Scientist: The target is a DUF1476 domain-containing protein from Rhizobium: MADLGDRKKAMEDQYFQDAERSIKLKSRMDRLLAQWIAGLIGRDDVAGYGAEITDARFKGGGDAGVLSKAISDLQAAGQNVSEQDVSAKMSEFLVEAAGQP

The starting antibody Fv is: VH: DVQLQESGPSLVKPSQTLSLTCSVTGDSVTSRIWSWIRKFPGNRLEYMGYVIDDGTAFYNPSLKSRISITRDTSKNQYYLDLNSVTTEDTATYYCANILGDYWGQGTLVTVSA VL: DIVLTQSPATLSVTPGNSVSLSCRASQSVRNFFHWYQQKSHESPRLLIKAASTRASGIPSRFSGSGSGTDFTLSINSVETEDFGMYFCQQLYDFSITFGGGTKLEIK

The predicted pose of the binder on its target:
């Protein structure tokens, strides 16, 4: 019941007021996301896949670019995921990243 | 009281690697995000890249194939390596924290045959 | 890449008068936005952080406003030490970019 979406929104608001914290947080989130996707699509080179996620963030204007790449890669590997499913995982990883020191 | 100081060569030949050091005092090189920025003749600023607290570096895509930013926590320093330089890399190079409230004095590097 | 467009490129002003400098982003950067001053032979100096917050030690004649895509630096009653270059910077996401600068010069 404690809404993961409410916690994510509150944490984003707090961290987006500090660009340094925002960069650290999104770097941690992207690493967690890359690990999850690499496992699902069978990529052994997790660090290399992480670099692809970072590139998508630069090319796609931030979170939107990361989300688009994640959906594309999962679907190309035959994973039956919706945009909402991937966005929910990104929110989950953001909360997990914010819990790190 | 945080202070940053750039050091390195003032003259580099084309095709060589430009290597600069930023010495950090008054804070740990691991406690902030530290960056390299350069100013070209004509007063254009370019953000080159930065290194975050776990040592991960992020680079301006226009430089991605040529740039490396690293650090040495025991010396409390971080570094810029820029490979395969041309005369277009002639600039004043600055170290700074990412939030922009601490800057080194800058060092002019000329790339000339 | 988020492009920051500063205008005007050069602004001539008589000391004592007030001016406004403009910076426009190609997409929203919310308030992840700074203004810098750079005088001849000096390093850049942070003036305004987070669009509207003066950095430590910055005189109250400097103020910043705007959010999203349109940002303004205002200097009330320009003093002779204010002449030099002014740069905007965005740091919304991993990509950090500067504007092209506005030169503030004596009229």
């Amino acid at each position: 019941m404690a809404d993961l979406g409410d916690r994510k929104k509150a944490m984003e608001d707090q961290y987006f007021q500090d660009a340094e914290r925002s960069i650290k947080l999104k770097s941690r989130m992207d690493r967690l996301l890359a690990q999850w996707i690499a496992g699902l699509i069978g990529r052994d080179d997790v660090a290399g896949y992480g670099a692809e996620i970072t590139d998508a963030r630069f090319k796609g204007g931030g979170d939107a670019g990361v989300l688009s790449k994640a959906i594309s890669d999962l679907q190309a590997a035959g994973q039956n995921v919706s945009e909402q499913d991937v966005s929910a995982k990104m929110s989950e990883f953001l909360v997990e990243a914010a819990g790190q020191p | 009281d945080v202070q940053l100081q750039e050091s390195g060569p003032s003259l580099v030949k084309p095709s060589q690697t430009l290597s600069l050091t930023c010495s950090v005092t008054g804070d740990s090189v691991t406690s902030r995000i530290w960056s390299w920025i350069r100013k070209f003749p004509g007063n254009r600023l370019e953000y080159m890249g930065y290194v975050i607290d776990d040592g991960t570096a992020f680079y301006n895509p226009s430089l991605k194939s040529r740039i490396s930013i690293t650090r040495d926590t025991s010396k409390n320093q971080y570094y810029l390596d820029l490979n395969s330089v041309t005369t277009e890399d002639t600039a004043t190079y600055y170290c700074a924290n990412i939030l922009g409230d601490y800057w080194g004095q800058g060092t002019l590097v000329t790339v000339s045959a | 890449d988020i492009v920051l467009t500063q205008s005007p490129a050069t602004l001539s002003v008589t000391p004592g008068n007030s001016v406004s400098l403009s910076c426009r982003a190609s997409q929203s950067v919310r308030n992840f936005f700074h203004w810098y001053q750079q005088k001849s032979h000096e390093s850049p100096r942070l003036l305004i952080k987070a669009a509207s917050t003066r950095a430590s030690g910055i005189p109250s004649r400097f103020s910043g406003s705007g959010s999203g895509t349109d940002f303004t630096l205002s200097i009330n009653s320009v003093e002779t030490e204010d002449f030099g270059m002014y740069f905007c910077q965005q740091l919304y996401d991993f990509s950090i970019t500067f504007g092209g600068g506005t030169k503030l010069e004596i009229k």

With the heavy chain (HC) and light chain (LC) each numbered sequentially, what does the site look like?

Colleague: It is mostly helical, with hydrophobic I23 and F58 among charged residues. HC I33 lies against target E20, I23 and K24, while LC F94 spans target I23, K26, S27, R57 and F58. Every structure and outcome here comes from a prediction model, not from laboratory measurement.

Scientist: What happens with HC F58→I, LC F32→L and LC F94→L?

Colleague: The variant ranks level with the start, which remains our template. LC L94 keeps the phenylalanine's partners, LC L32 adds target F16 to A19, and HC I58 trades target S27 and T54 for F58. Together, these aliphatic replacements seem tolerated.

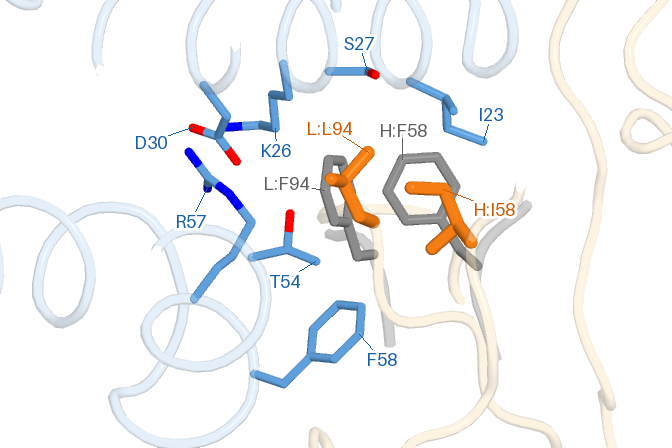
LC F94→L and HC F58→I near target I23, T54 and F58, with old side chains gray, new ones orange and target residues blue. Only one of the repeated predictions is pictured each time, with dashes for its possible hydrogen bonds; a bond that most other predictions lack is treated as absent in the text.

Scientist: And HC I98→V with LC S95→R?

Colleague: That ranks worse. HC V98 still meets target E20, but LC R95 only grazes target F58, where serine sat snugly. Neither substitution can be blamed individually.

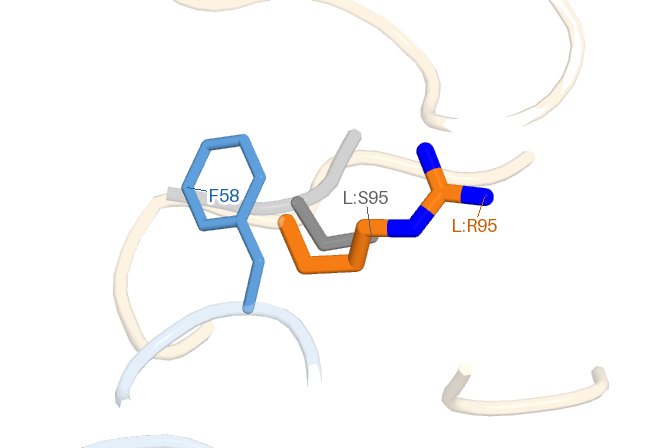
LC S95→R beside target F58.

Scientist: What about HC I33→L, HC Y59→I and LC D93→Y?

Colleague: Binding is predicted to weaken sharply, with no reliable placement of the antibody. Tyrosine cannot form LC D93's salt bridges to target K26 and R57, and leucine reshapes the central HC 33 contact. Either could matter; HC Y59 was peripheral.

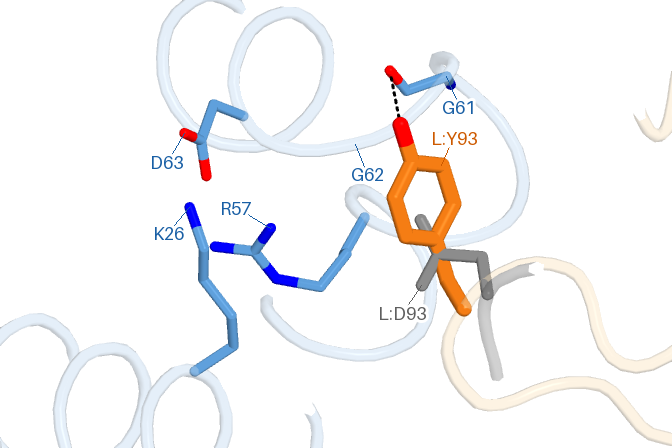
LC D93→Y near target K26, R57 and D63.

Scientist: How does HC L99→D fare?

Colleague: It ranks better and becomes the template. Leucine rested against target E20, whereas aspartate sits near the like charges of D18 and E20, so the local contacts don't explain the gain. Elsewhere, LC R30 acquires a salt bridge to target D13.

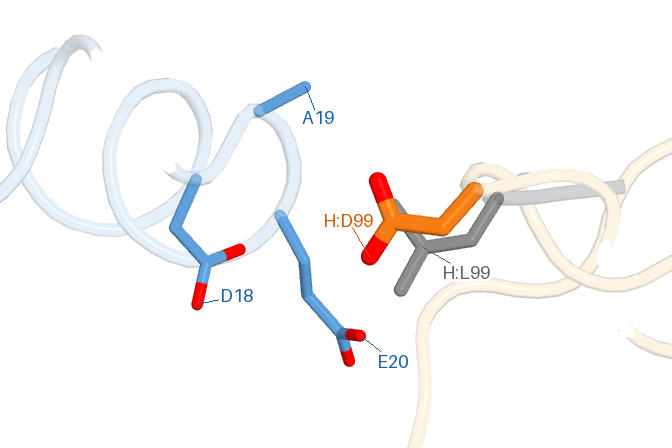
HC L99→D near target D18 and E20.

Scientist: Next, HC F58→S, LC F94→Q and LC S95→I?

Colleague: They are predicted to weaken binding. LC Q94 hydrogen-bonds to target S27 and R57 but leaves I23 and K26, HC S58 loses target T54, and LC D93's salt bridges disappear. LC I95's closer fit against target F58 apparently cannot compensate.

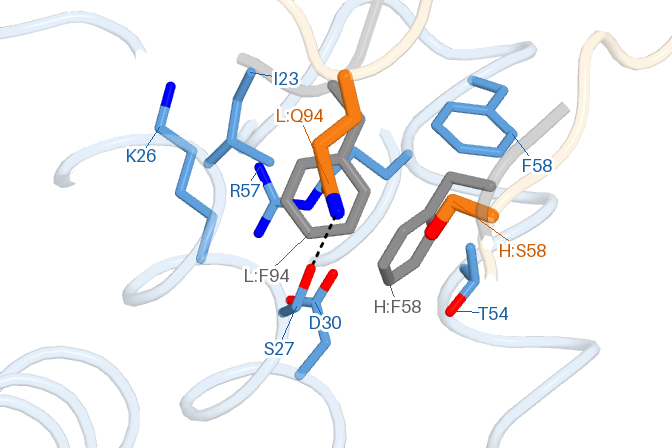
LC F94→Q and HC F58→S near target I23, S27, T54 and R57.

Scientist: And HC I52→L, HC D54→G and LC S95→A?

Colleague: The ranking hardly moves, so the template stays. HC 52 remains marginal, glycine gives up the salt bridge to target R31, and LC A95 settles against target F58. That bridge may be dispensable, or its loss offset.

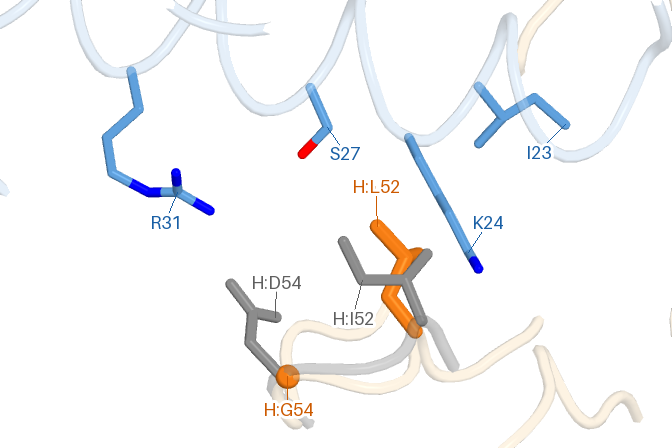
HC I52→L and D54→G near target I23, K24 and R31.

Scientist: What of HC R32→K, HC I33→R and LC F94→Q?

Colleague: This variant ranks far worse and has no dependable binding geometry. Arginine at HC 33 would put a long, charged side chain where isoleucine met target I23 and K24. That is a plausible cause, but it isn't isolated.

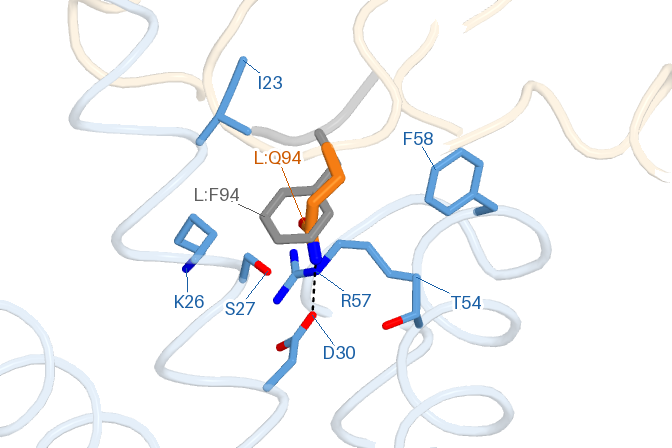
LC F94→Q near target I23, K26 and F58.

Scientist: HC Y59→W with LC R30→K?

Colleague: Predicted binding is essentially unchanged, and neither is kept. Tryptophan skims target F58 as tyrosine did, while lysine moves the salt bridge from target D13 to E12.

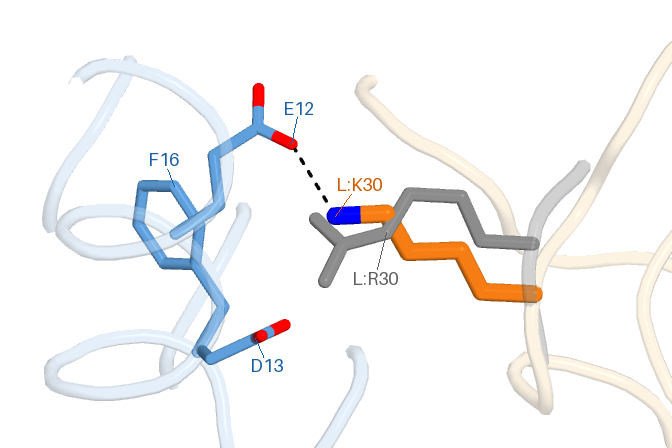
LC R30→K near target E12 and D13.

Scientist: How about HC I52→Y with HC D53→N?

Colleague: A large weakening is predicted, and the complex cannot be placed with confidence. Tyrosine might crowd target I23 and S27, while asparagine removes a negative charge beside target K24. The two effects can't be separated.

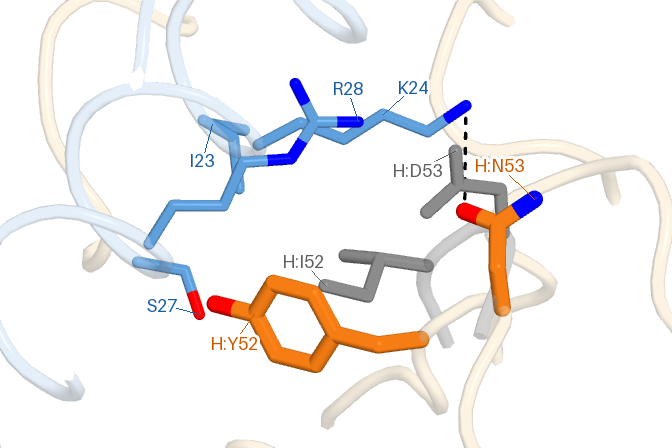
HC I52→Y and D53→N near target I23, K24, S27 and R28.

Scientist: What does LC F94→H do alone?

Colleague: It ranks worse. Histidine keeps target K26, S27, R57 and F58 but loses I23, suggesting that a more polar ring suits this patch less well.

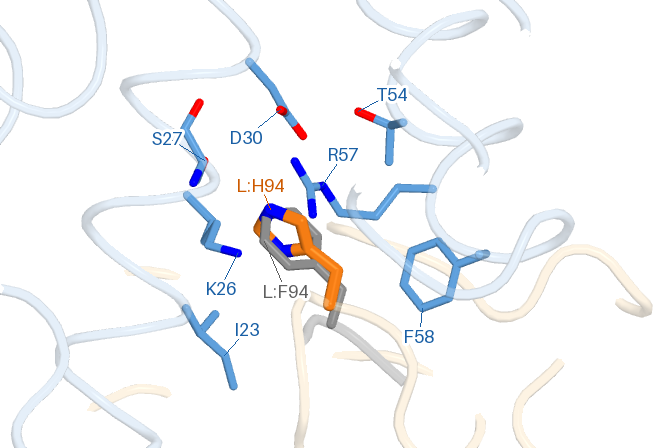
LC F94→H near target I23, K26 and F58.

Scientist: And LC S95→R alone?

Colleague: It ranks about even and isn't adopted. Arginine lies along target F58 and hydrogen-bonds to its backbone, but neighboring LC D93 loses its salt bridges, so the changes may cancel.

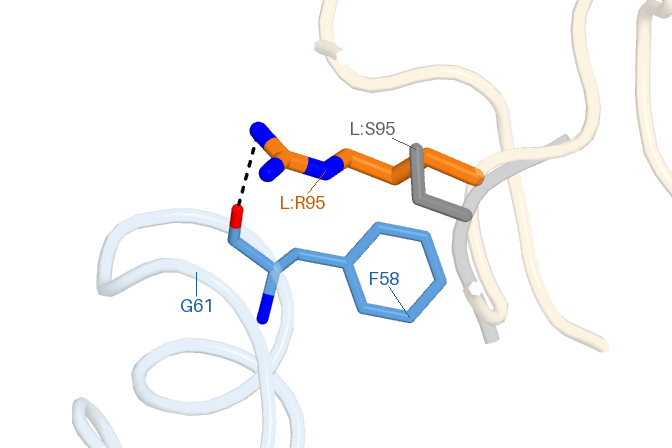
LC S95→R near target F58 and G61.

Scientist: LC F32→L by itself?

Colleague: No real change is predicted, so the template stands. Leucine retains target F16 and A19 but drops D18. The LC R30 and D93 salt bridges also vanish, apparently at little cost.

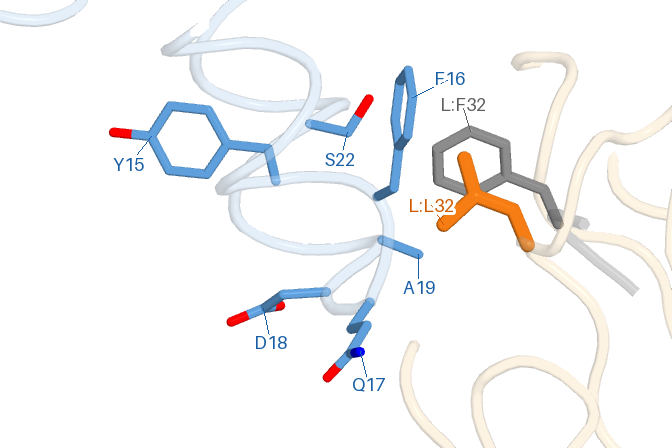
LC F32→L near target F16, D18 and A19.

Scientist: What about LC F94→K?

Colleague: Lysine is predicted to weaken binding, although it keeps the phenylalanine's contacts and adds a salt bridge to target D30. A charge may be costly in this partly hydrophobic spot, especially near target K26 and R57.

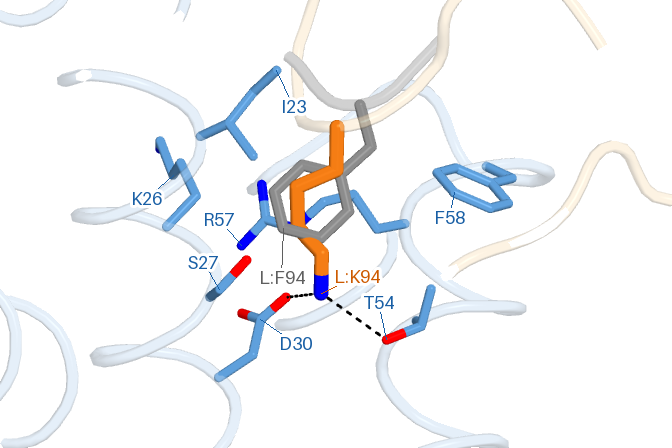
LC F94→K near target K26, D30 and R57.

Scientist: And HC I52→L with LC R30→G?

Colleague: The pair is predicted to strengthen binding and becomes the template. HC L52 rests against target I23, which isoleucine only brushed, while LC G30 abandons the bridge to target D13. Closer hydrophobic contact may help, but the earlier variant containing HC L52 gained nothing, so credit is uncertain.

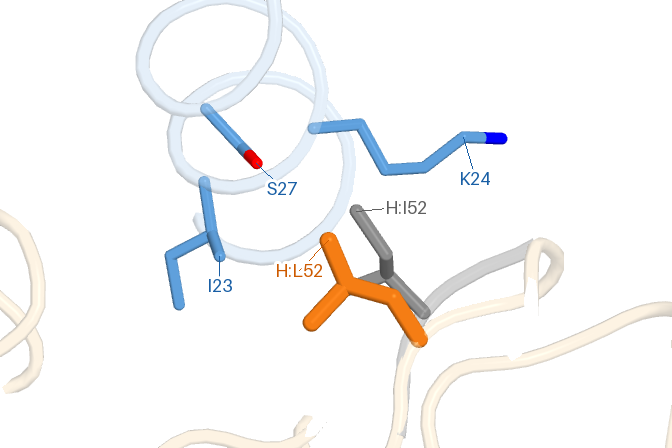
HC I52→L near target I23, K24 and S27.

Scientist: Then HC I98→V, LC N31→R and LC F94→L?

Colleague: This ranks better, and all three enter the template. HC V98 keeps target E20 and I23, and LC L94 keeps its patch apart from S27. LC R31 reaches target F16, where asparagine had no stable partner, and LC A50 joins it. Broader coverage of F16 may contribute, though no substitution is isolated.

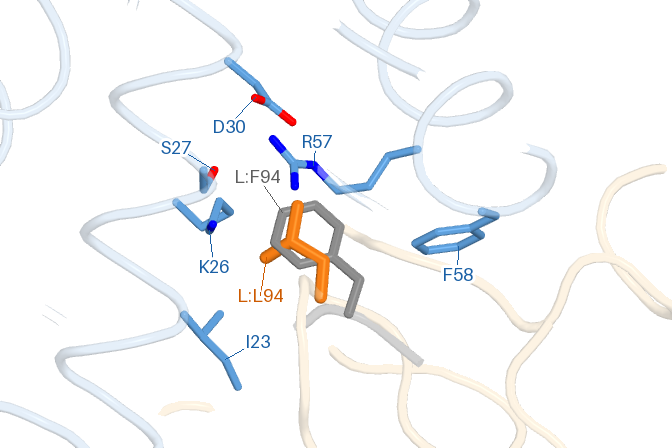
LC F94→L near target I23, K26, R57 and F58.

Scientist: What about LC F32→L with LC S95→R?

Colleague: The ranking is much the same, and neither carries forward. LC L32 shifts from target E12 and Y15 toward Q17, D18 and A19, and LC R95 meets target F58. Meanwhile LC R31 and A50 lose target F16, so contacts seem merely redistributed.

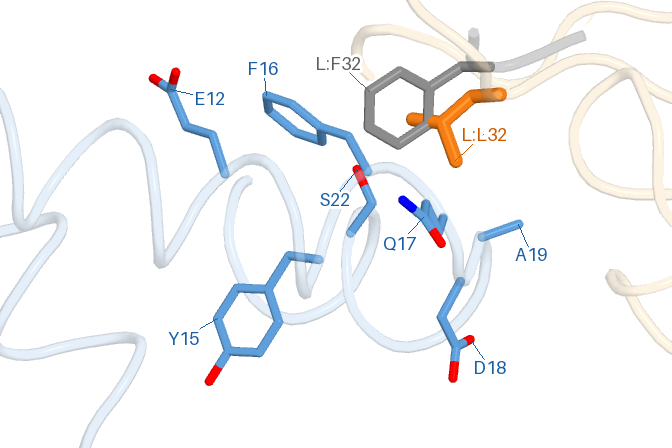
LC F32→L near target Y15, F16 and A19.

Scientist: And HC S31→R?

Colleague: Predicted binding holds steady, and serine stays. Both side chains make only glancing contact with target E20, so the added charge finds no firm partner.

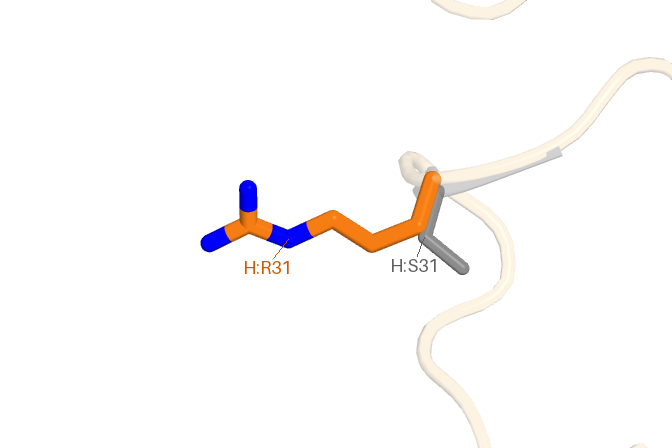
HC S31→R, with no target residue close enough to be drawn.

Scientist: Which design comes out best overall?

Colleague: The one carrying HC I52→L, I98→V and L99→D with LC R30→G, N31→R and F94→L. It ranks far better than the start, with a moderately confident predicted interface.

Its sequence is: VH: DVQLQESGPSLVKPSQTLSLTCSVTGDSVTSRIWSWIRKFPGNRLEYMGYVLDDGTAFYNPSLKSRISITRDTSKNQYYLDLNSVTTEDTATYYCANVDGDYWGQGTLVTVSA VL: DIVLTQSPATLSVTPGNSVSLSCRASQSVGRFFHWYQQKSHESPRLLIKAASTRASGIPSRFSGSGSGTDFTLSINSVETEDFGMYFCQQLYDLSITFGGGTKLEIK

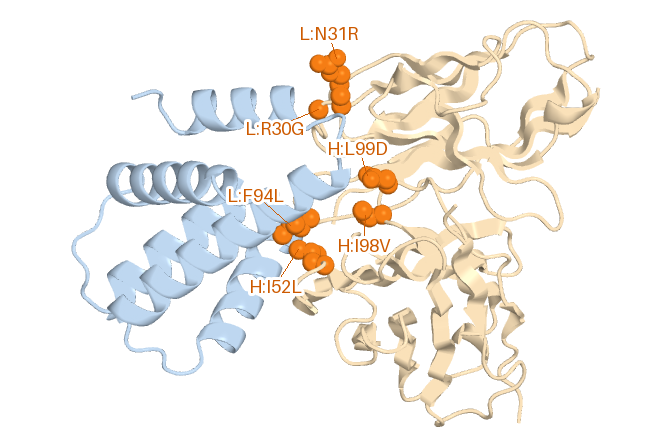
The final complex, with the target pale blue, the binder pale orange and side chains that differ from the start as orange spheres.

Scientist: So what does this target want from a binder?

Colleague: The predictions favor hydrophobic cover around target I23, supplied by HC I33, Y50, L52 and V98. LC 94 connects that patch to target K26, R57 and F58. Phenylalanine or leucine suits it, whereas histidine and lysine rank worse, as do the variants containing glutamine. LC R31, F32 and A50 extend the interface over target F16.

Around this core, acidic HC D53, HC D54 and LC D93 face target K24, R31 and the K26/R57 pair, respectively, although some salt bridges come and go with little effect. Aspartate is favored over leucine at HC 99, for reasons the contacts leave unclear.

The predictions argue against polar or charged side chains at LC 94, and show no benefit from arginine at HC 31 or LC 95. They also suggest caution about replacing HC I33, removing the charge at HC 53 or LC 93, or putting a bulky ring at HC 52. Each accompanies a large predicted loss, though always alongside other substitutions.